# A nanobody against a bacterial YdhG-like domain-containing protein

The starting design is a nanobody (VHH) that sits against several strands and adjoining loops of its target, a bacterial YdhG-like domain-containing protein, mainly through CDR1 and CDR2.

Target sequence: MSEIKTRPTRASVNAFIAAVEHPTRRADCEQLLPLYERITGCKAVMWGEAIVGFDQYLYTPSKGKASYPWMVTGFSPRKQNLTLYFMNGFSRYGDLLATLGKHKTSVSCLYINKLADVDLAVLESLITRSVADMRAGHTCSA

Starting nanobody: QVQLVESGGGLVQVGGSLRLSCVVSGSDYDLDFVGWYRQAPGKRREMVADIRFGVLIFYAGSVKGRFTISRDNAKKTSYLQMNNVKPEDTGVYYCRLLGPDEYWGQGTQVTVSS

Structure prediction before any mutation:
């Protein structure tokens, strides 16, 4: 098995967010940071160059393979979207997704253009439930 | 409708190089969960490399150090750079989107000759 390039760093999360060029995406990240810190009780940590992560667990990419440190949840301002990470996937949260607003999903990523496109109370509930479910199923350590 | 189309396969000499491409169309998916698999005749399809969360990269032990997976979300394309190829690399190479819905390409043949 192979290389993991994305690791926790000591880089400043506030400096990273301040450097986001897209003004709406920057403002949304400024709003997300305290929301995630409150929900998780964890300080934000940069994962690689572009991911703001919270809490940590051991991620196993496939059965019988080595485990790697990975974030429990987080977000990344990308050029095309704002990506929010839900390591437990979305199968348990269909009702929340149905009322969330404009979004797209992959296996463990939620893609939105901006926070104004979604109901923040629903988003907070989604993040809160995902974090709780991760902590129930894993040993998590900040 | 999601379609994946592999290209770049063909005949390559042992020790040579080849670059495979996989263009994804008909989907809003970012390529945050994309992989390459291969199948030799009479063998099971095996993972070669994948990308997860857009940033975590995993390789099969048999190709580590020789193959490189990458992606370009703007072009909706994943690449598999194959260097220092060996006879055991011969097979049909498939790309896929990882997830509960299995989206696969039709495959591209790679044949390594001495």
């Amino acid at each position: 098995m192979s290389e993991i390039k994305t690791r926790p760093t000591r880089a400043s999360v506030n400096a990273f967010i301040a450097a986001v060029e897209h003004p709406t995406r920057r403002a949304d990240c400024e709003q997300l940071l305290p929301l995630y810190e409150r929900i998780t009780g964890c300080k934000a940590v940069m994962w690689g160059e572009a991911i703001v992560g919270f809490d940590q667990y051991l991620y196993t990419p496939s059965k019988g393979k080595a485990s790697y440190p990975w974030m429990v949840t987080g977000f990344s301002p990308r050029k095309q979207n704002l990506t929010l990470y839900f390591m437990n996937g979305f199968s348990r949260y269909g009702d929340l997704l149905a009322t969330l607003g404009k979004h797209k999903t992959s296996v463990s990523c939620l893609y939105i253009n901006k926070l104004a496109d979604v109901d923040l109370a629903v988003l907070e509930s989604l993040i809160t439930r995902s974090v709780a479910d991760m902590r129930a199923g894993h040993t998590c350590s900040a | 409708q999601v379609q994946l189309v592999e290209s770049g396969g063909g005949l390559v000499q042992v020790g040579g190089s080849l670059r495979l491409s996989c263009v994804v169309s008909g989907s809003d998916y970012d390529l945050d969960f994309v992989g390459w698999y291969r199948q030799a005749p009479g063998k099971r399809r095996e993972m070669v490399a994948d990308i997860r969360f857009g940033v975590l990269i995993f390789y099969a032990g048999s190709v580590k150090g020789r193959f490189t997976i990458s992606r370009d979300n703007a072009k909706k394309t994943s690449y598999l750079q194959m260097n220092n190829v060996k006879p055991e690399d011969t097979g049909v190479y498939y790309c896929r989107l990882l997830g509960p819905d299995e989206y696969w390409g039709q495959g591209t043949q790679v044949t390594v000759s001495s």

In CDR2, Phe53, Val55, Leu56 and Phe58 cover a largely hydrophobic target surface that includes Ile4, Tyr59, Trp70, Tyr85 and Met87. In CDR1, Asp30 and Asp32 form salt bridges with target Arg78, Asp28 pairs with target Lys104, and Phe33 lies along target Ser106 to Cys109. Residues are numbered sequentially along each chain, not by an antibody scheme. Every structure and outcome here is a computed prediction, not a laboratory measurement. Each mutant is made from, and compared with, the best design so far, called the template.

1. With L56T and G99S together, predicted affinity falls sharply. In the template, Leu56 of CDR2 rests against target Ile4, Tyr59 and Trp70, while Gly99 of CDR3 only grazes target Val107. The mutant cannot be placed reliably on the target. A shorter, more polar threonine plausibly covers the hydrophobic surface poorly, but either change could be responsible.

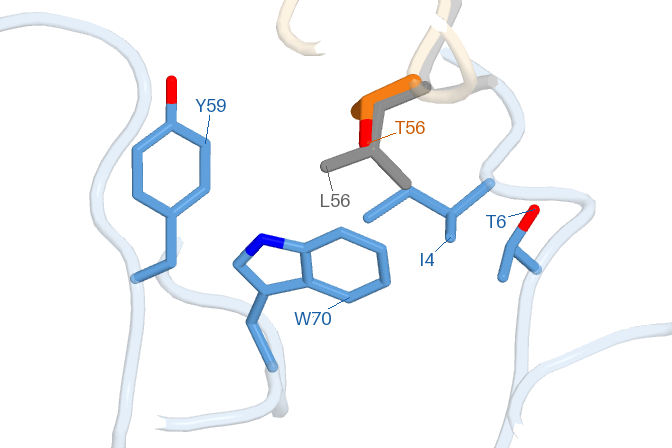
L56T laid onto the template's pose near target Ile4, Thr6, Tyr59 and Trp70, with the old side chain gray, the new one orange and target residues blue. These views use one predicted model apiece and draw its polar contacts as dashes; the description keeps to bonds found in a majority of the models.

2. The mutant carrying Y29P and L56V is expected to be a much weaker binder. Tyr29 of CDR1 makes only marginal contact with target Thr105 in the template, and the mutant's position is too uncertain to give new contacts. Valine keeps position 56 hydrophobic but shortens its reach, while proline may distort CDR1. These effects cannot be separated.

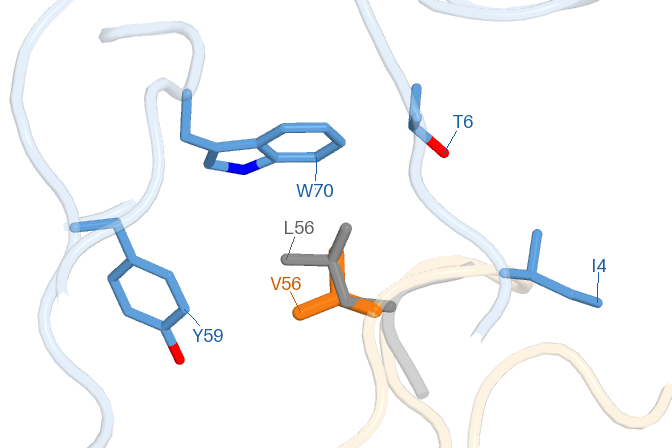
L56V beside target Ile4, Thr6, Tyr59 and Trp70.

3. V55I lowers predicted affinity. Val55 of CDR2 fits among target Thr6, Ile51 and Trp70, whereas isoleucine keeps only Ile51. The nanobody shifts, so that its Asp28 loses the salt bridge to target Lys104 and its Phe58 leaves target Tyr68. The site seems to have little room for an extra carbon.

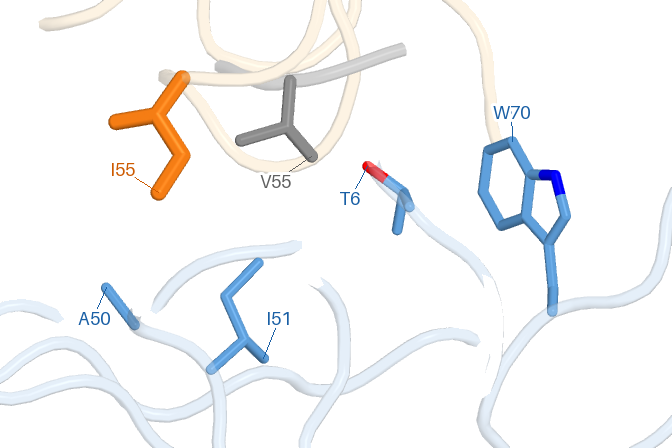
V55I among target Thr6, Ala50, Ile51 and Trp70.

4. Predicted affinity rises with V34I and F53Y, and this mutant becomes the template. Position 34 of CDR1 has no stable contact with the target before or after. In CDR2, Tyr53 keeps the ring against target Trp70, Tyr85, Met87 and Ser108, loses Tyr59 and adds a hydrogen bond to Ser108. Elsewhere, binder Asp28 leaves target Lys104 and joins Tyr29 against target Gln80, binder Pro100 meets Lys104, and binder Asp32 loses its hydrogen bond to target Tyr111. The new hydroxyl may help, but neither change is tested alone.

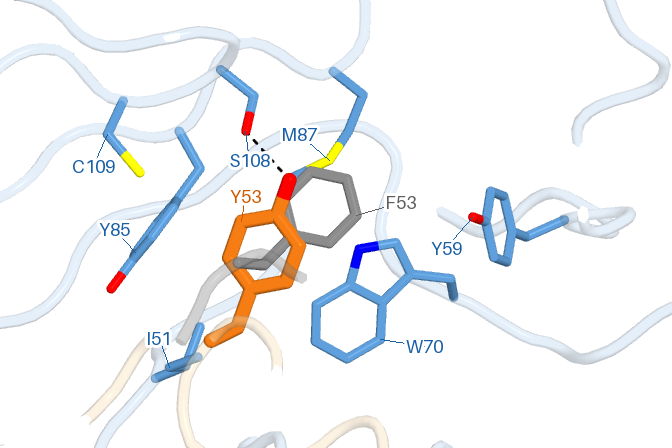
F53Y with target Ile51, Tyr59, Trp70, Tyr85, Met87, Ser108 and Cys109.

5. For Y29F, predicted affinity is lower. The template's Tyr29 leans on target Gln80, while phenylalanine loses that contact and only brushes target Asn81. Since only a hydroxyl is removed, these polar neighbors may suit the more polar ring.

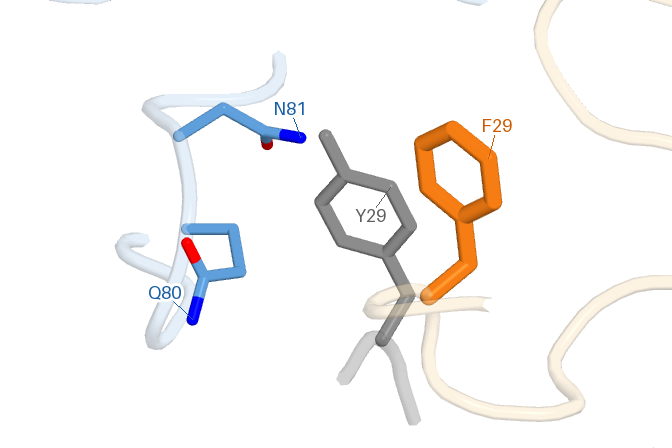
Y29F near target Gln80 and Asn81.

6. Combining V55S with P100S makes predicted affinity fall steeply. In the template, Val55 touches target Thr6 and Trp70, and Pro100 of CDR3 touches target Lys104 and Tyr111. No dependable arrangement emerges for the mutant. Both serines remove nonpolar surface, and losing proline may also loosen CDR3, so the cost cannot be assigned to one change.

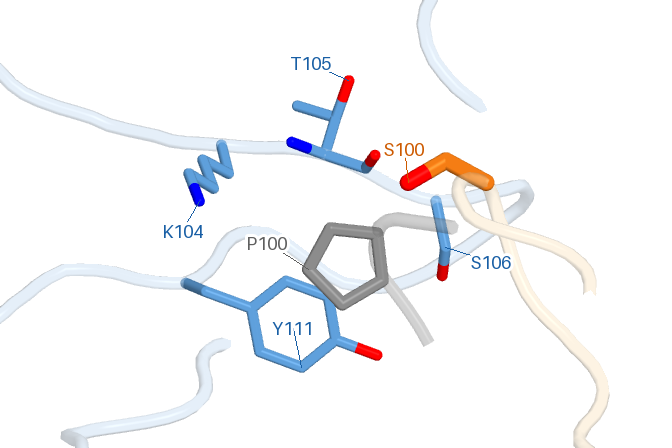
P100S laid onto the template's pose, with target Lys104, Thr105, Ser106 and Tyr111.

7. Y53W leaves predicted affinity about the same, and the template keeps tyrosine. Tryptophan still lies against target Trp70, Tyr85 and Met87 and hydrogen bonds to Ser108, and it also reaches Tyr59. Binder Leu98 gains contact with target Val107, but CDR1 leaves target Gln80, binder Pro100 leaves target Lys104, and framework Arg71 approaches the like charge of target Arg78. The site appears to accept a larger ring, with gains and losses roughly balancing.

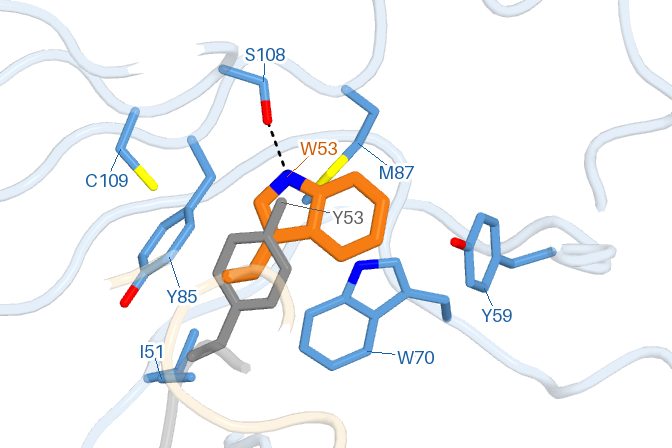
Y53W amid target Ile51, Tyr59, Trp70, Tyr85, Met87, Ser108 and Cys109.

8. The F33V mutant is expected to be a weaker binder. Phe33 of CDR1 rests on target Cys109, while valine makes no lasting contact. The nanobody moves and picks up other interactions, including a salt bridge from its Asp101 to target Lys104, but its Tyr29, Phe58 and Pro100 part from target Gln80, Ile4 and Lys104, respectively. The large ring probably helps set how the nanobody sits.

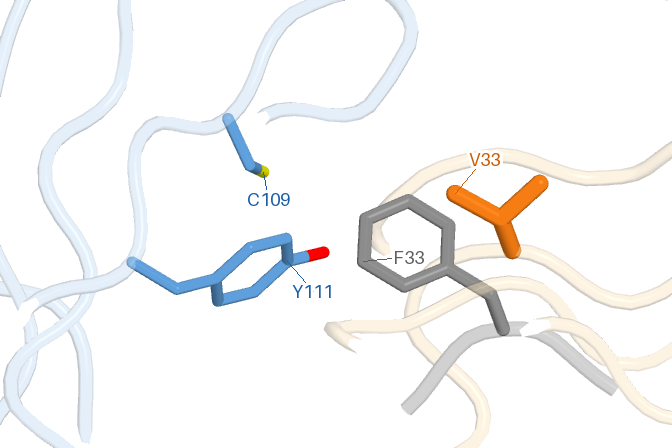
F33V beside target Cys109 and Tyr111.

9. With Y53I, predicted affinity is far lower. The change removes both the ring that meets target Trp70, Tyr85 and Met87 and the hydroxyl, at a position that hydrogen bonds to target Ser108. The mutant has no trustworthy placement. Since phenylalanine, tyrosine and tryptophan all fit here, the site seems to need a broad, flat ring as well as hydrophobicity.

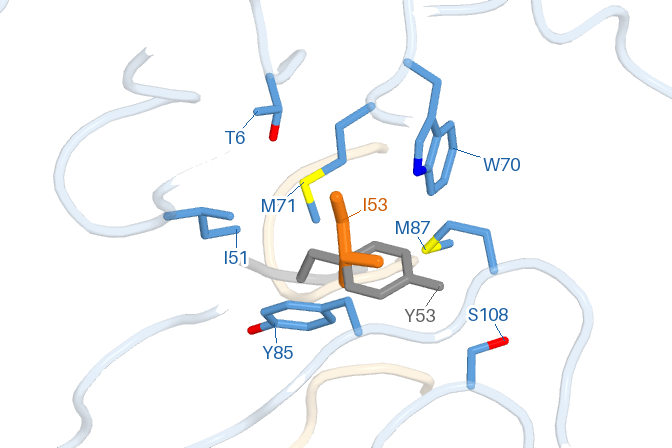
Y53I with target Thr6, Ile51, Trp70, Met71, Tyr85, Met87 and Ser108.

10. P100E raises predicted affinity and is carried into the template. Proline lies against target Lys104 and Tyr111, whereas glutamate merely skims Thr105, so its own contacts do not explain the gain. In CDR1, Asp28 regains its salt bridge to target Lys104, Asp30 hydrogen bonds to target Asn81, and Asp32 meets target Cys109. The contacts with target Gln80 disappear, as does the hydrogen bond from binder Tyr53 to target Ser108. Removing proline may act indirectly, by freeing Lys104 to pair with CDR1.

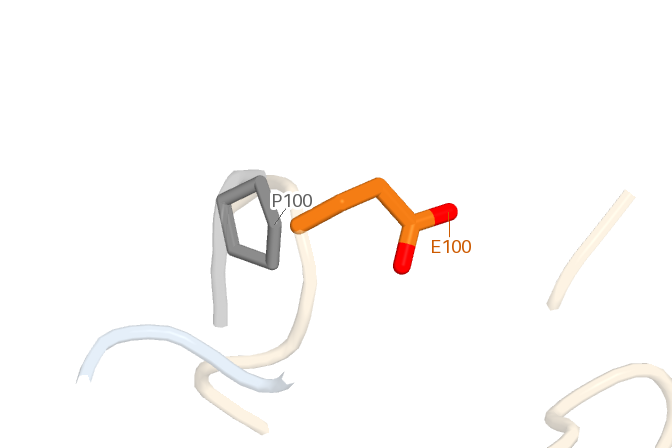
P100E with the old binder laid onto the new pose, and no target residue near enough to draw.

11. Predicted affinity falls a long way with Y53R. The template's tyrosine is surrounded by target Tyr59, Trp70, Tyr85, Met87 and Ser108, and where the mutant would sit is unclear. Burying a flexible, charged side chain among these mostly nonpolar residues is probably costly, which fits a preference for an aromatic ring.

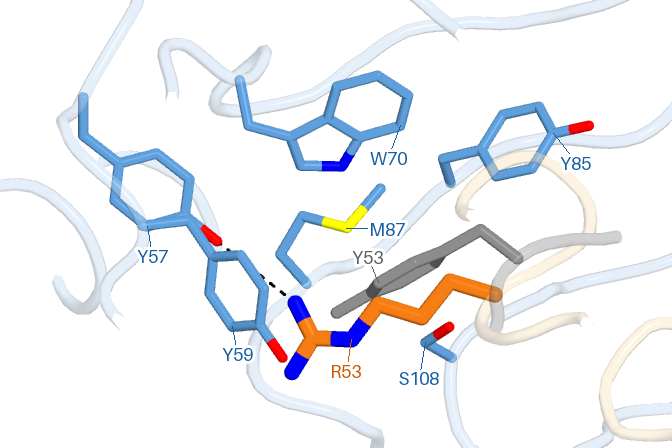
Y53R among target Tyr57, Tyr59, Trp70, Tyr85, Met87 and Ser108.

12. D32N with L98F gives a much lower predicted affinity. In the template, Asp32 forms a salt bridge with target Arg78, touches Cys109 and hydrogen bonds to Tyr111. Leu98 of CDR3 lies against target Val107, and their backbones share a hydrogen bond. The mutant cannot be positioned with confidence. Asparagine removes the charge facing Arg78 and phenylalanine may crowd the backbone pairing, so either could account for the loss.

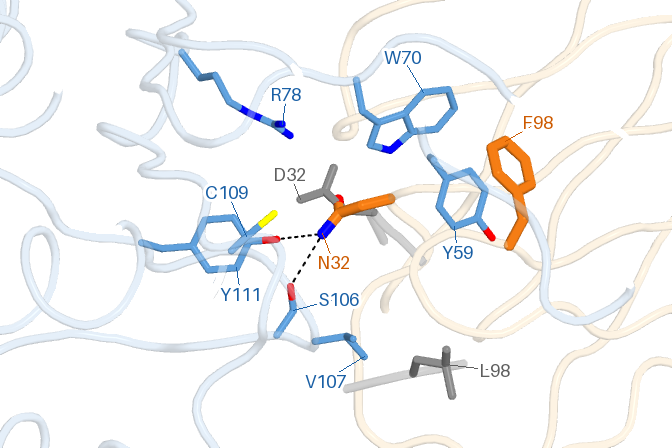
D32N and L98F with target Tyr59, Trp70, Arg78, Ser106, Val107, Cys109 and Tyr111.

13. Y53W, now on the template containing Glu100, makes little difference to predicted affinity and is not kept. Tryptophan touches the same target residues as tyrosine and adds a hydrogen bond to target Ser108, while binder Phe33 loses target Ser106. Again the larger ring appears tolerated, and the extra hydrogen bond brings no net benefit.

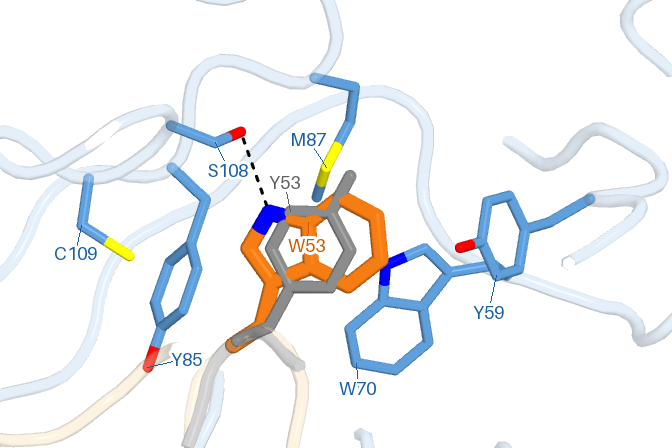
Y53W beside target Tyr59, Trp70, Tyr85, Met87, Ser108 and Cys109.

14. Predicted affinity is essentially unchanged by D28F, so the template retains aspartate. Phenylalanine gives up the salt bridge to target Lys104 but still lies against that residue. The ring may compensate along the lysine's hydrocarbon chain, or the salt bridge may be worth little, which cautions against crediting it for the gain with P100E.

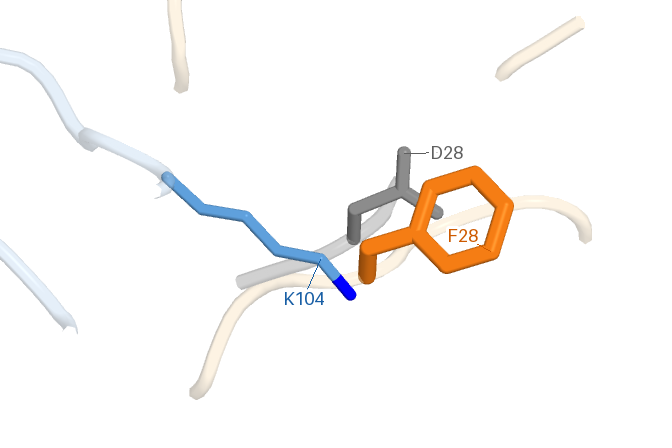
D28F next to target Lys104.

15. The L56F mutant is expected to be a stronger binder and becomes the template. Leucine touches target Tyr59 and Trp70, and phenylalanine keeps both while extending to Lys5 and Tyr68. Neighboring binder Ile57 gains a backbone hydrogen bond with target Ile4, although binder Phe58 loses target Tyr59. The larger ring probably fills this aromatic surface better, consistent with the losses in the double mutants carrying threonine or valine here.

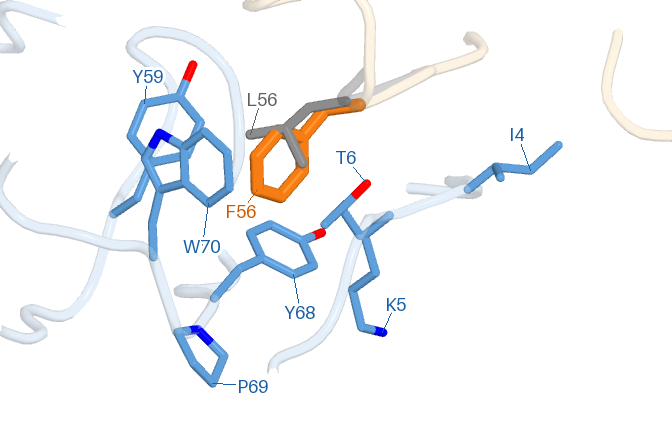
L56F with target Ile4, Lys5, Thr6, Tyr59, Tyr68, Pro69 and Trp70.

The best design overall is mutant 15, which carries V34I, F53Y, L56F and P100E. Its predicted affinity is far higher than that of the starting design, and its interface is modelled with confidence.

Final nanobody: QVQLVESGGGLVQVGGSLRLSCVVSGSDYDLDFIGWYRQAPGKRREMVADIRYGVFIFYAGSVKGRFTISRDNAKKTSYLQMNNVKPEDTGVYYCRLLGEDEYWGQGTQVTVSS

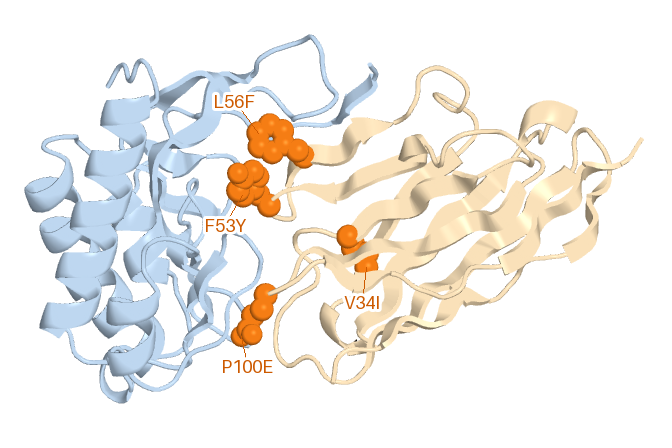
The whole final complex, with the target pale blue, the binder pale orange and side chains that differ from the start as orange spheres.

The predictions favor a binder whose CDR2 covers the hydrophobic surface around target Tyr59 and Trp70 with well-fitted side chains. Binder position 53 calls for an aromatic ring, with tyrosine and tryptophan about equal and isoleucine and arginine to be avoided. Position 56 does best with phenylalanine among the residues tried, while position 55 prefers valine to the bulkier isoleucine.

In CDR1, the predictions favor phenylalanine at 33, against target Ser106 to Cys109, and tyrosine at 29. Binder Asp30 and Asp32 complement target Arg78, and binder Leu98 and Gly99 pair with the backbone of target Val107. These look worth keeping, though none is changed alone. Position 28 accepts aspartate or phenylalanine, and position 100 does better with glutamate than proline despite little direct contact. The changes to treat most warily are those that remove a ring from the center of the interface or bury a charge there.